The binder covers a broad patch of an AraC effector-binding domain-containing protein from Corynebacterium, a surface of helices, loops and strands that mixes charged, polar and nonpolar side chains. All structures and binding outcomes here come from computer prediction, and none has been measured in an experiment.

Target: MKIEMTTVPAHHILSIRDTVPLDSIPTFLKPSYERIEALVNEAGIKEEACRAYTYSMSPDEIDIAAAYVIAEQDLDVIRAAVEESNNSDSNGAFGGLELIEFDERNAAMTVHHGSYNKLGDSWSAFAQELATEGFKVSEPTFEDYVDRGDDSSTAEAVTNLYWYLSH

Starting antibody Fv: VH: QVQLVQSGAEVKKPGSSVKVSCEASGVDLDDYIYSWVRQAPGQGLEWMGGIDPAEGETNYAQKFQGRVTITADGLTSTVYMELSRLRSEDTAVYFCARWLNYGGGLFNAFDIWGQGTMVTVSA VL: DIQMTQSPSSLSASVGDRVTITCRASQSIQKNLNWYQQKPGKAPSLLIFSADFLRSGVPSRFSGSGSGTDFTLTISSLQPEDFATYYCQQKKGDYITFGQGTKVEIK

Computed backbone of the complex, before any changes:
Amino acid sequence: MKIEMTTVPAHHILSIRDTVPLDSIPTFLKPSYERIEALVNEAGIKEEACRAYTYSMSPDEIDIAAAYVIAEQDLDVIRAAVEESNNSDSNGAFGGLELIEFDERNAAMTVHHGSYNKLGDSWSAFAQELATEGFKVSEPTFEDYVDRGDDSSTAEAVTNLYWYLSH
Amino acid sequence: QVQLVQSGAEVKKPGSSVKVSCEASGVDLDDYIYSWVRQAPGQGLEWMGGIDPAEGETNYAQKFQGRVTITADGLTSTVYMELSRLRSEDTAVYFCARWLNYGGGLFNAFDIWGQGTMVTVSA
Amino acid sequence: DIQMTQSPSSLSASVGDRVTITCRASQSIQKNLNWYQQKPGKAPSLLIFSADFLRSGVPSRFSGSGSGTDFTLTISSLQPEDFATYYCQQKKGDYITFGQGTKVEIK
């Protein structure tokens, strides 16, 4: 496994975050991305990236967010759209839309190719390598879906895995 | 609620083939990995093989290589297992099972099983 | 291939007894071992994953331990509903094997 040390720039995410059972990750993420996509499309903007952030995990559940990275120039439009959506919408089972800011931080990164069903294997190998190398890591982690493949197959998908390093 | 619903019992003659279906309701088939596990009467569990529908990738136990074919149809959310050149020792209950690998490999197990399909091979 | 050997093949015990079932792998599988319960006429169900993590909804009288080649499933106080066959299972790469099973009978 090849690991790159990099700097994740400061950024903002439009996100839906919840704590869900581990076997419910796909059924949480898919509707959440649909809600985020609908808002972004209605606002007439294009996201910079599609990601999933993990804030904590236990044997039973995961604190996870579906997220779109929003360009600085689009923040005012998105902030207004979020306020309108939350005021007029009954809150869904997965919580409301939030705009969250991240500072620039150093991270370790590795590349996962192919099926999302094998991401756990890549995360496990990544964690093991970071521990072996003696890196001190912190939360959150995130998956950056660089290339989602086509609608019928994830065989060509490319996902970058990020683990923030401790300050 | 997620369920794996399998096709009904089959009675087959030696030398023929059987195709068992497993429908995954409530989820996108491509989000999971599926396996077939059989159990002869009074015997233990025996893994036959599995499929990752997202990639179309299959893996088979050596014992079944060349006789088993596992396929998936995303339009009907159904996984199939076909076993050819049946023998009397292929009489068993055939289970489909969903494999879940999340949380950095912490959860790495069969989390949901179908009800099983009895296949009887007799002359 | 990795062989999984369970011991004993069967046992009888009384309600309230402590029951211990062992599983041995032919080579190290670290903590990549799961335990399943199968009641007569039913599909198996997951009890324990990654050697010692209890599946949500499984009673706390069940516990797992071990790493490497030697693993144990323990029922601290056997209940009538624990009459079942128990299987260990490992995965290395894309290949899966089960132990031969341990039948637990209530006296």

Numbering is sequential along each chain. H: marks the antibody's heavy chain and L: its light chain, while target residues have no prefix. Each candidate is made from, and compared with, the best design so far, called the parent sequence.

## Candidate 1: L:S56F

What does an aromatic ring do in CDR-L2, as in L:S56F?

Prediction: Binding is weaker. The serine only grazes D60, and the phenylalanine finds no lasting contact, probably leaving a hydrophobic ring exposed. The edit is dropped.

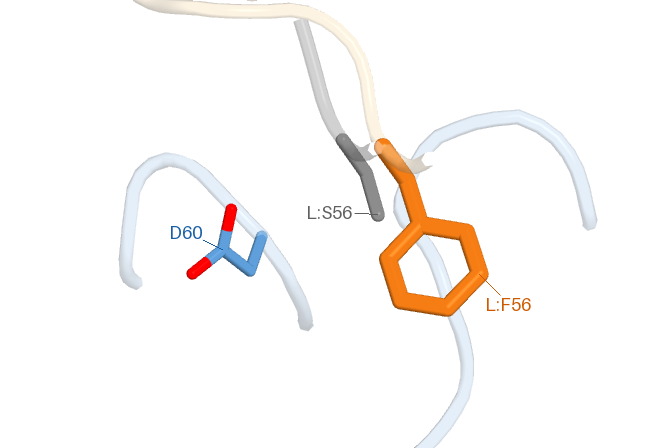
L:S56F near D60, with the old side chain gray, the new one orange and target residues blue. Dashes in these pictures mark polar contacts in a single prediction; the description keeps to bonds found in a majority of the models.

## Candidate 2: H:D31E/H:D111E

What if H:D31E/H:D111E lengthens an acid in both CDR-H1 and CDR-H3?

Prediction: The candidate ranks worse and is set aside. H:D31 packs against P26 and forms a salt bridge with K30, whereas glutamate only brushes K30 and N117. Position H:111 still holds a negative charge near D23. The lost contacts may explain the result, but the edits are not separated.

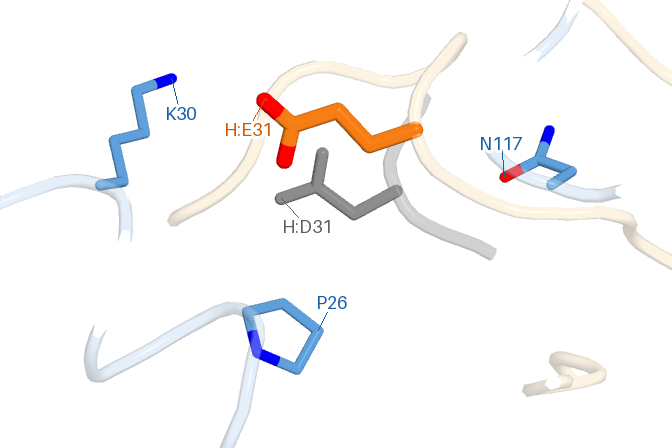
H:D31E with P26, K30 and N117.

## Candidate 3: H:D28Q

Does removing a CDR-H1 charge through H:D28Q matter?

Prediction: Binding is essentially unchanged. The salt bridge to K30 gives way to a glancing contact, so this pairing seems dispensable, perhaps because H:D31 also reaches that lysine. The parent sequence stays.

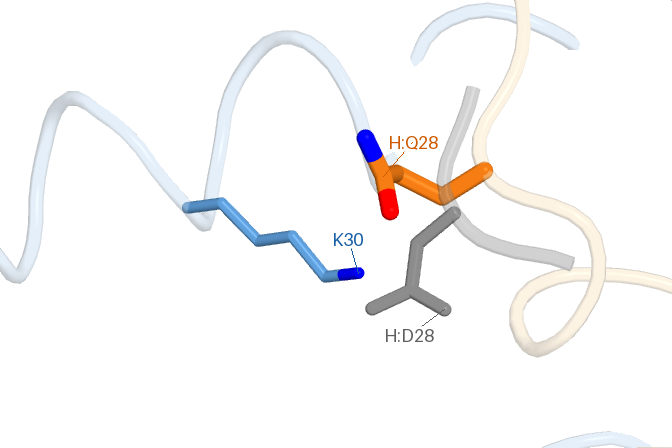
H:D28Q beside K30.

## Candidate 4: H:I33E/H:E57Q

H:I33E/H:E57Q moves a negative charge from CDR-H2 to CDR-H1. What follows?

Prediction: This is expected to be a weaker binder. H:E33 still packs on N117 but trades isoleucine's packing on K118 for a salt bridge, while H:Q57 loses its own bridge to K118. H:D52 gains one too, but packing on P26 and P59 thins. Extra charge pairing apparently fails to compensate, and neither edit is kept.

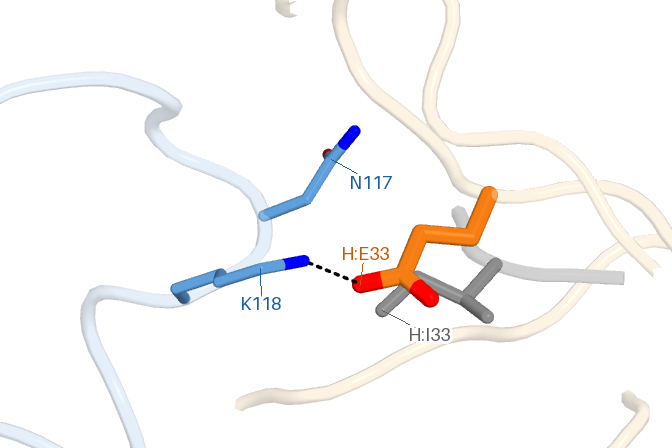
H:I33E with N117 and K118.

## Candidate 5: H:G104D/H:G105N

How do two CDR-H3 glycines respond to the polar side chains of H:G104D/H:G105N?

Prediction: Binding stays about the same. H:D104 packs on W123, which glycine hardly reaches. H:N105 packs and hydrogen-bonds with S124, replacing a backbone hydrogen bond to G120. There seems to be room here, but the pair is not adopted.

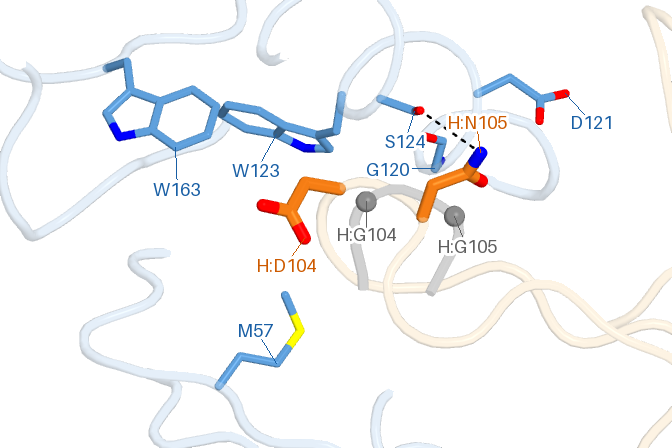
H:G104D/H:G105N among M57, G120, D121, W123, S124 and W163.

## Candidate 6: H:D31N/H:F107W

What comes of H:D31N/H:F107W, an amide in CDR-H1 and a larger ring in CDR-H3?

Prediction: The ranking hardly moves, and the parent sequence remains. H:N31 keeps the packing on P26, and tryptophan settles against L22, which phenylalanine only skims. Both salt bridges to K30 disappear, as does the H:G105 bond to G120. Either these losses are cheap or the new packing offsets them.

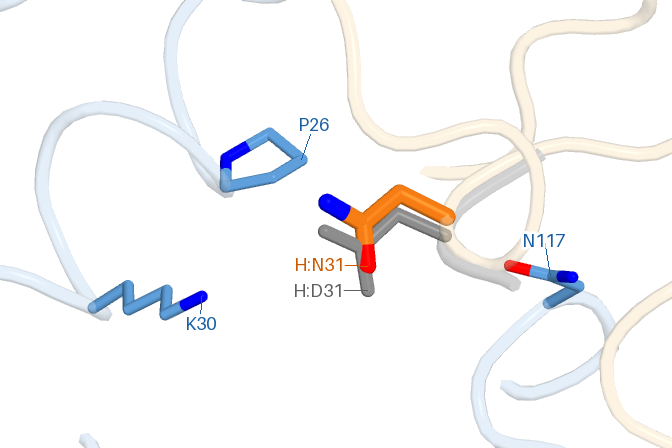
H:D31N with P26, K30 and N117.

## Candidate 7: H:I33Y

How does CDR-H1 take the bulkier side chain of H:I33Y?

Prediction: Binding is much weaker, and the edit is discarded. Isoleucine lies against N117 and K118, but with tyrosine the complex cannot be modelled reliably. Crowding is plausible, though there are no trustworthy contacts to confirm it.

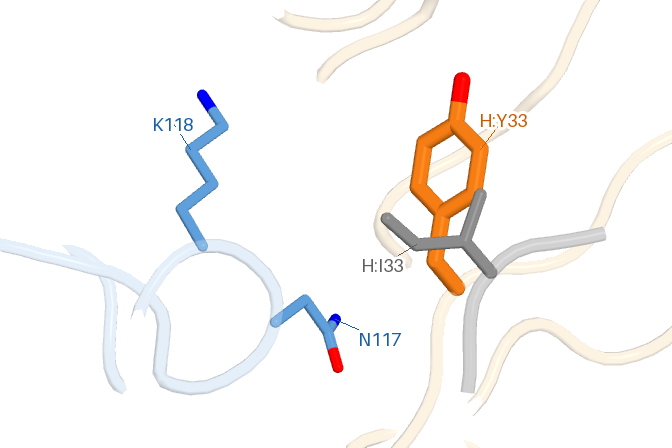
H:I33Y with N117 and K118.

## Candidate 8: L:K91R

Can L:K91R, one positive residue for another in CDR-L3, make a difference?

Prediction: The edit is predicted to boost binding. Lysine has no stable target contact, while arginine forms a salt bridge with D121. Its longer reach and broad guanidinium group probably suit this helical aspartate. This candidate becomes the parent sequence.

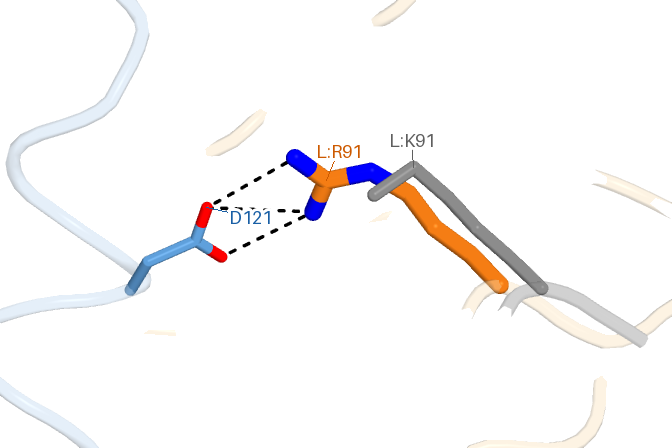
L:K91R beside D121.

## Candidate 9: H:F107I

What happens when H:F107I exchanges a CDR-H3 ring for a branched side chain?

Prediction: Binding is improved, and the edit is carried forward. Phenylalanine packs on L22 in the current parent sequence, and so does isoleucine. The differences lie nearby: H:N101 gains a backbone hydrogen bond with G120, and H:Y102 a hydrogen bond to N117. The smaller residue may let the loop seat better.

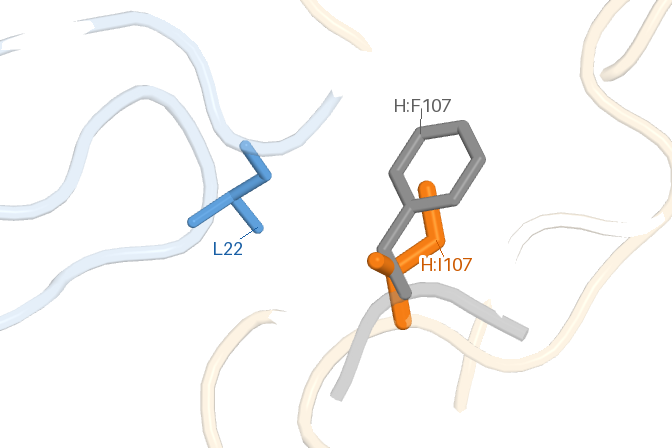
H:F107I beside L22.

## Candidate 10: L:F53W

And what of enlarging a CDR-L2 ring with L:F53W?

Prediction: The candidate ranks worse and is not kept. Tryptophan extends the packing from P59 to S58, and new polar contacts form with D23, D60 and G120, while H:Y102 loses its bond to N117. The contacts do not clearly explain the decline.

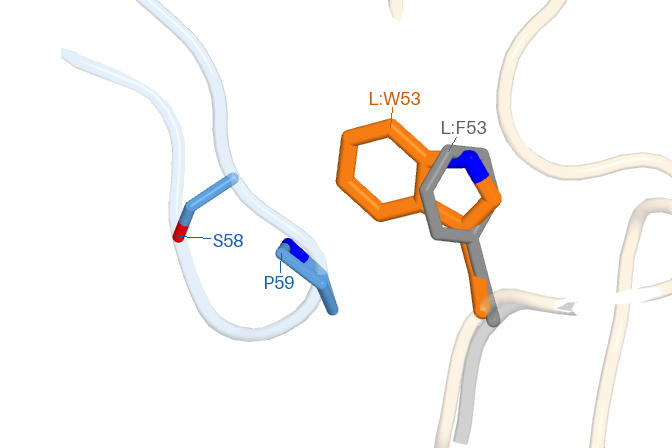
L:F53W with S58 and P59.

## Candidate 11: H:N101D

What is the effect of H:N101D, which turns a CDR-H3 amide into an acid?

Prediction: Binding is sharply reduced, so asparagine stays. It donates a hydrogen bond to D121, whereas aspartate, though still against G120, puts like charges together. Repulsion probably disturbs the fit: H:Y102 loses P26 and N117, and H:A54 loses its backbone bond with T154.

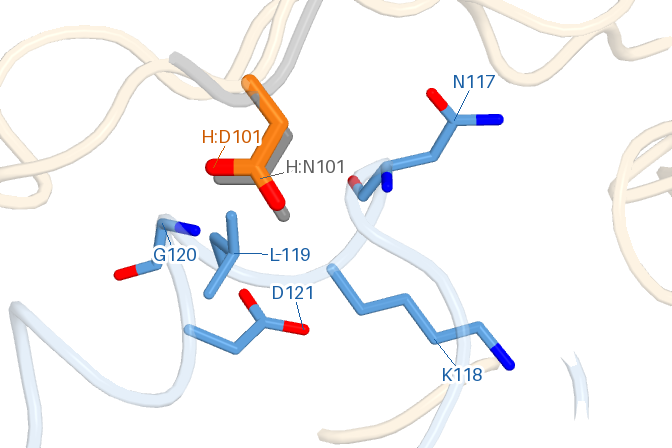
H:N101D with N117, K118, L119, G120 and D121.

## Candidate 12: L:L54M

Does the hydrophobic exchange L:L54M in CDR-L2 change anything?

Prediction: Binding is about level with the parent sequence, which is retained. Both side chains sit at the fringe of P59 and D60, probably too distant to matter.

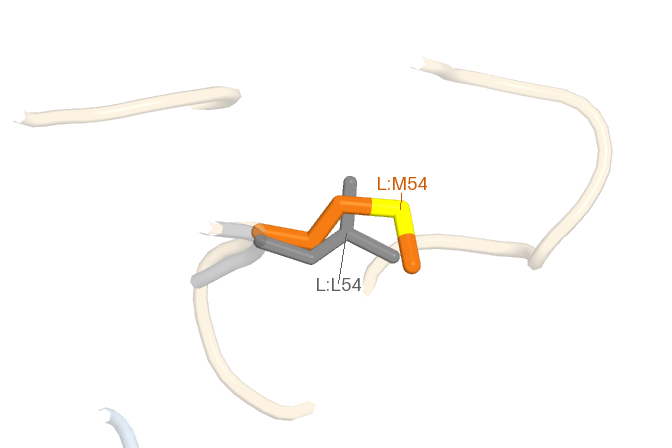
L:L54M, with no target residue near enough to draw.

## Candidate 13: H:G105P

What if H:G105P stiffens CDR-H3?

Prediction: The edit is predicted to diminish binding and is dropped. Proline packs on S124, which glycine only grazes, but H:Y102 shifts from P26 and N117 to L119 and E143. Since asparagine is tolerated here alongside H:G104D, proline's backbone constraint is a likelier cause than its size.

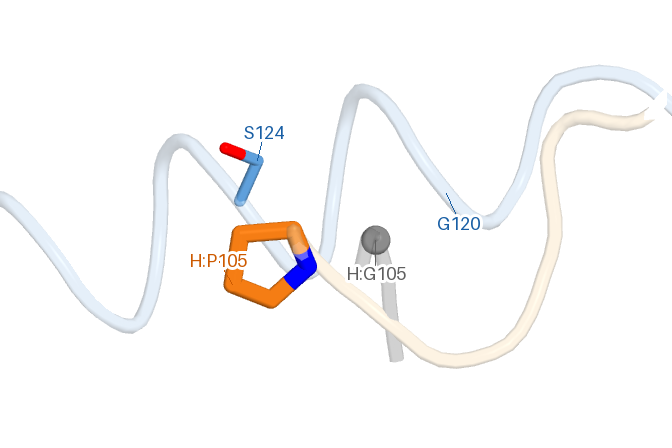
H:G105P with G120 and S124.

## Candidate 14: H:V27S/H:I33V

How does CDR-H1 fare with the two smaller side chains of H:V27S/H:I33V?

Prediction: This is expected to be a far weaker binder, and neither edit survives. H:S27 loses a faint contact with T27, and H:V33 keeps N117 but not K118. Backbone hydrogen bonds from H:D30 and H:Y32 to N117 vanish, while H:E55 gains contacts with S153 and T154. Either edit could be unsettling the loop.

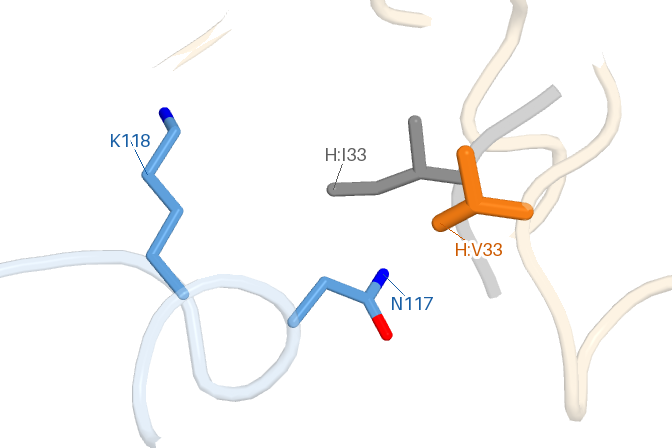
H:I33V with N117 and K118.

## Candidate 15: H:E55D/H:G104L

What results from H:E55D/H:G104L, a shorter acid in CDR-H2 and a hydrophobic side chain in CDR-H3?

Prediction: Binding is stronger, and both edits are kept. H:D55 gives up S115 but retains the K118 salt bridge and A155 packing, and H:D52 now pairs with K118 too. H:L104 packs on M57 and W123, nonpolar groups that glycine scarcely reaches. These gains apparently outweigh lost contacts at H:I33, H:N101 and H:Y102, though neither edit can be credited alone.

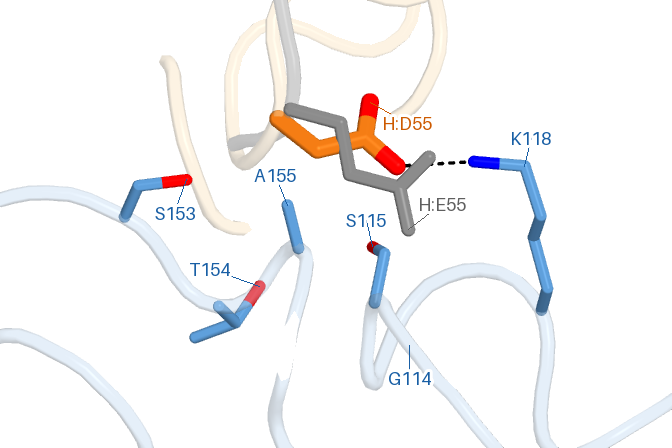
H:E55D with G114, S115, K118, S153, T154 and A155.

## The resulting design

Candidate 15 is the best overall, combining H:E55D/H:G104L/H:F107I/L:K91R. Its predicted binding is far stronger than that of the starting design, and its interface is modelled with confidence.

Final design: VH: QVQLVQSGAEVKKPGSSVKVSCEASGVDLDDYIYSWVRQAPGQGLEWMGGIDPADGETNYAQKFQGRVTITADGLTSTVYMELSRLRSEDTAVYFCARWLNYGLGLINAFDIWGQGTMVTVSA VL: DIQMTQSPSSLSASVGDRVTITCRASQSIQKNLNWYQQKPGKAPSLLIFSADFLRSGVPSRFSGSGSGTDFTLTISSLQPEDFATYYCQQRKGDYITFGQGTKVEIK

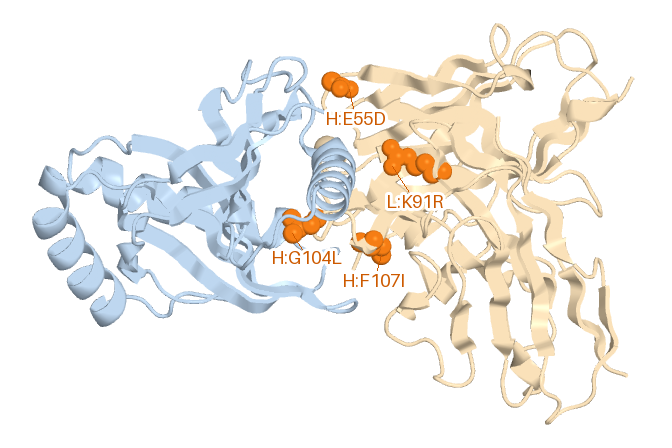
The final complex, with the target pale blue, the binder pale orange and the side chains that differ from the start as orange spheres.

## What does this target want?

The predictions favor matching each charged patch. D121 suits the amide of H:N101 and the positive charge of L:R91. K118 is met by acids at H:52, H:55 and H:57, while the salt bridges to K30 seem less important. Beside N117, which hydrogen-bonds to the CDR-H1 backbone, isoleucine is preferred at H:33: every candidate replacing it ranks worse, although two also carry another edit.

The nonpolar patches favor H:I107 on L22, H:Y102 on I25 and P26, and L:F49 and L:F53 on P59. Leucine at H:104 appears to suit M57 and W123, but is only tested together with H:E55D.

The predictions argue against an acid at H:101, tyrosine at H:33, proline at H:105 and larger aromatics at L:53 or L:56. Added contacts alone do not guarantee better predicted binding, so check what each edit does to the neighbouring loops.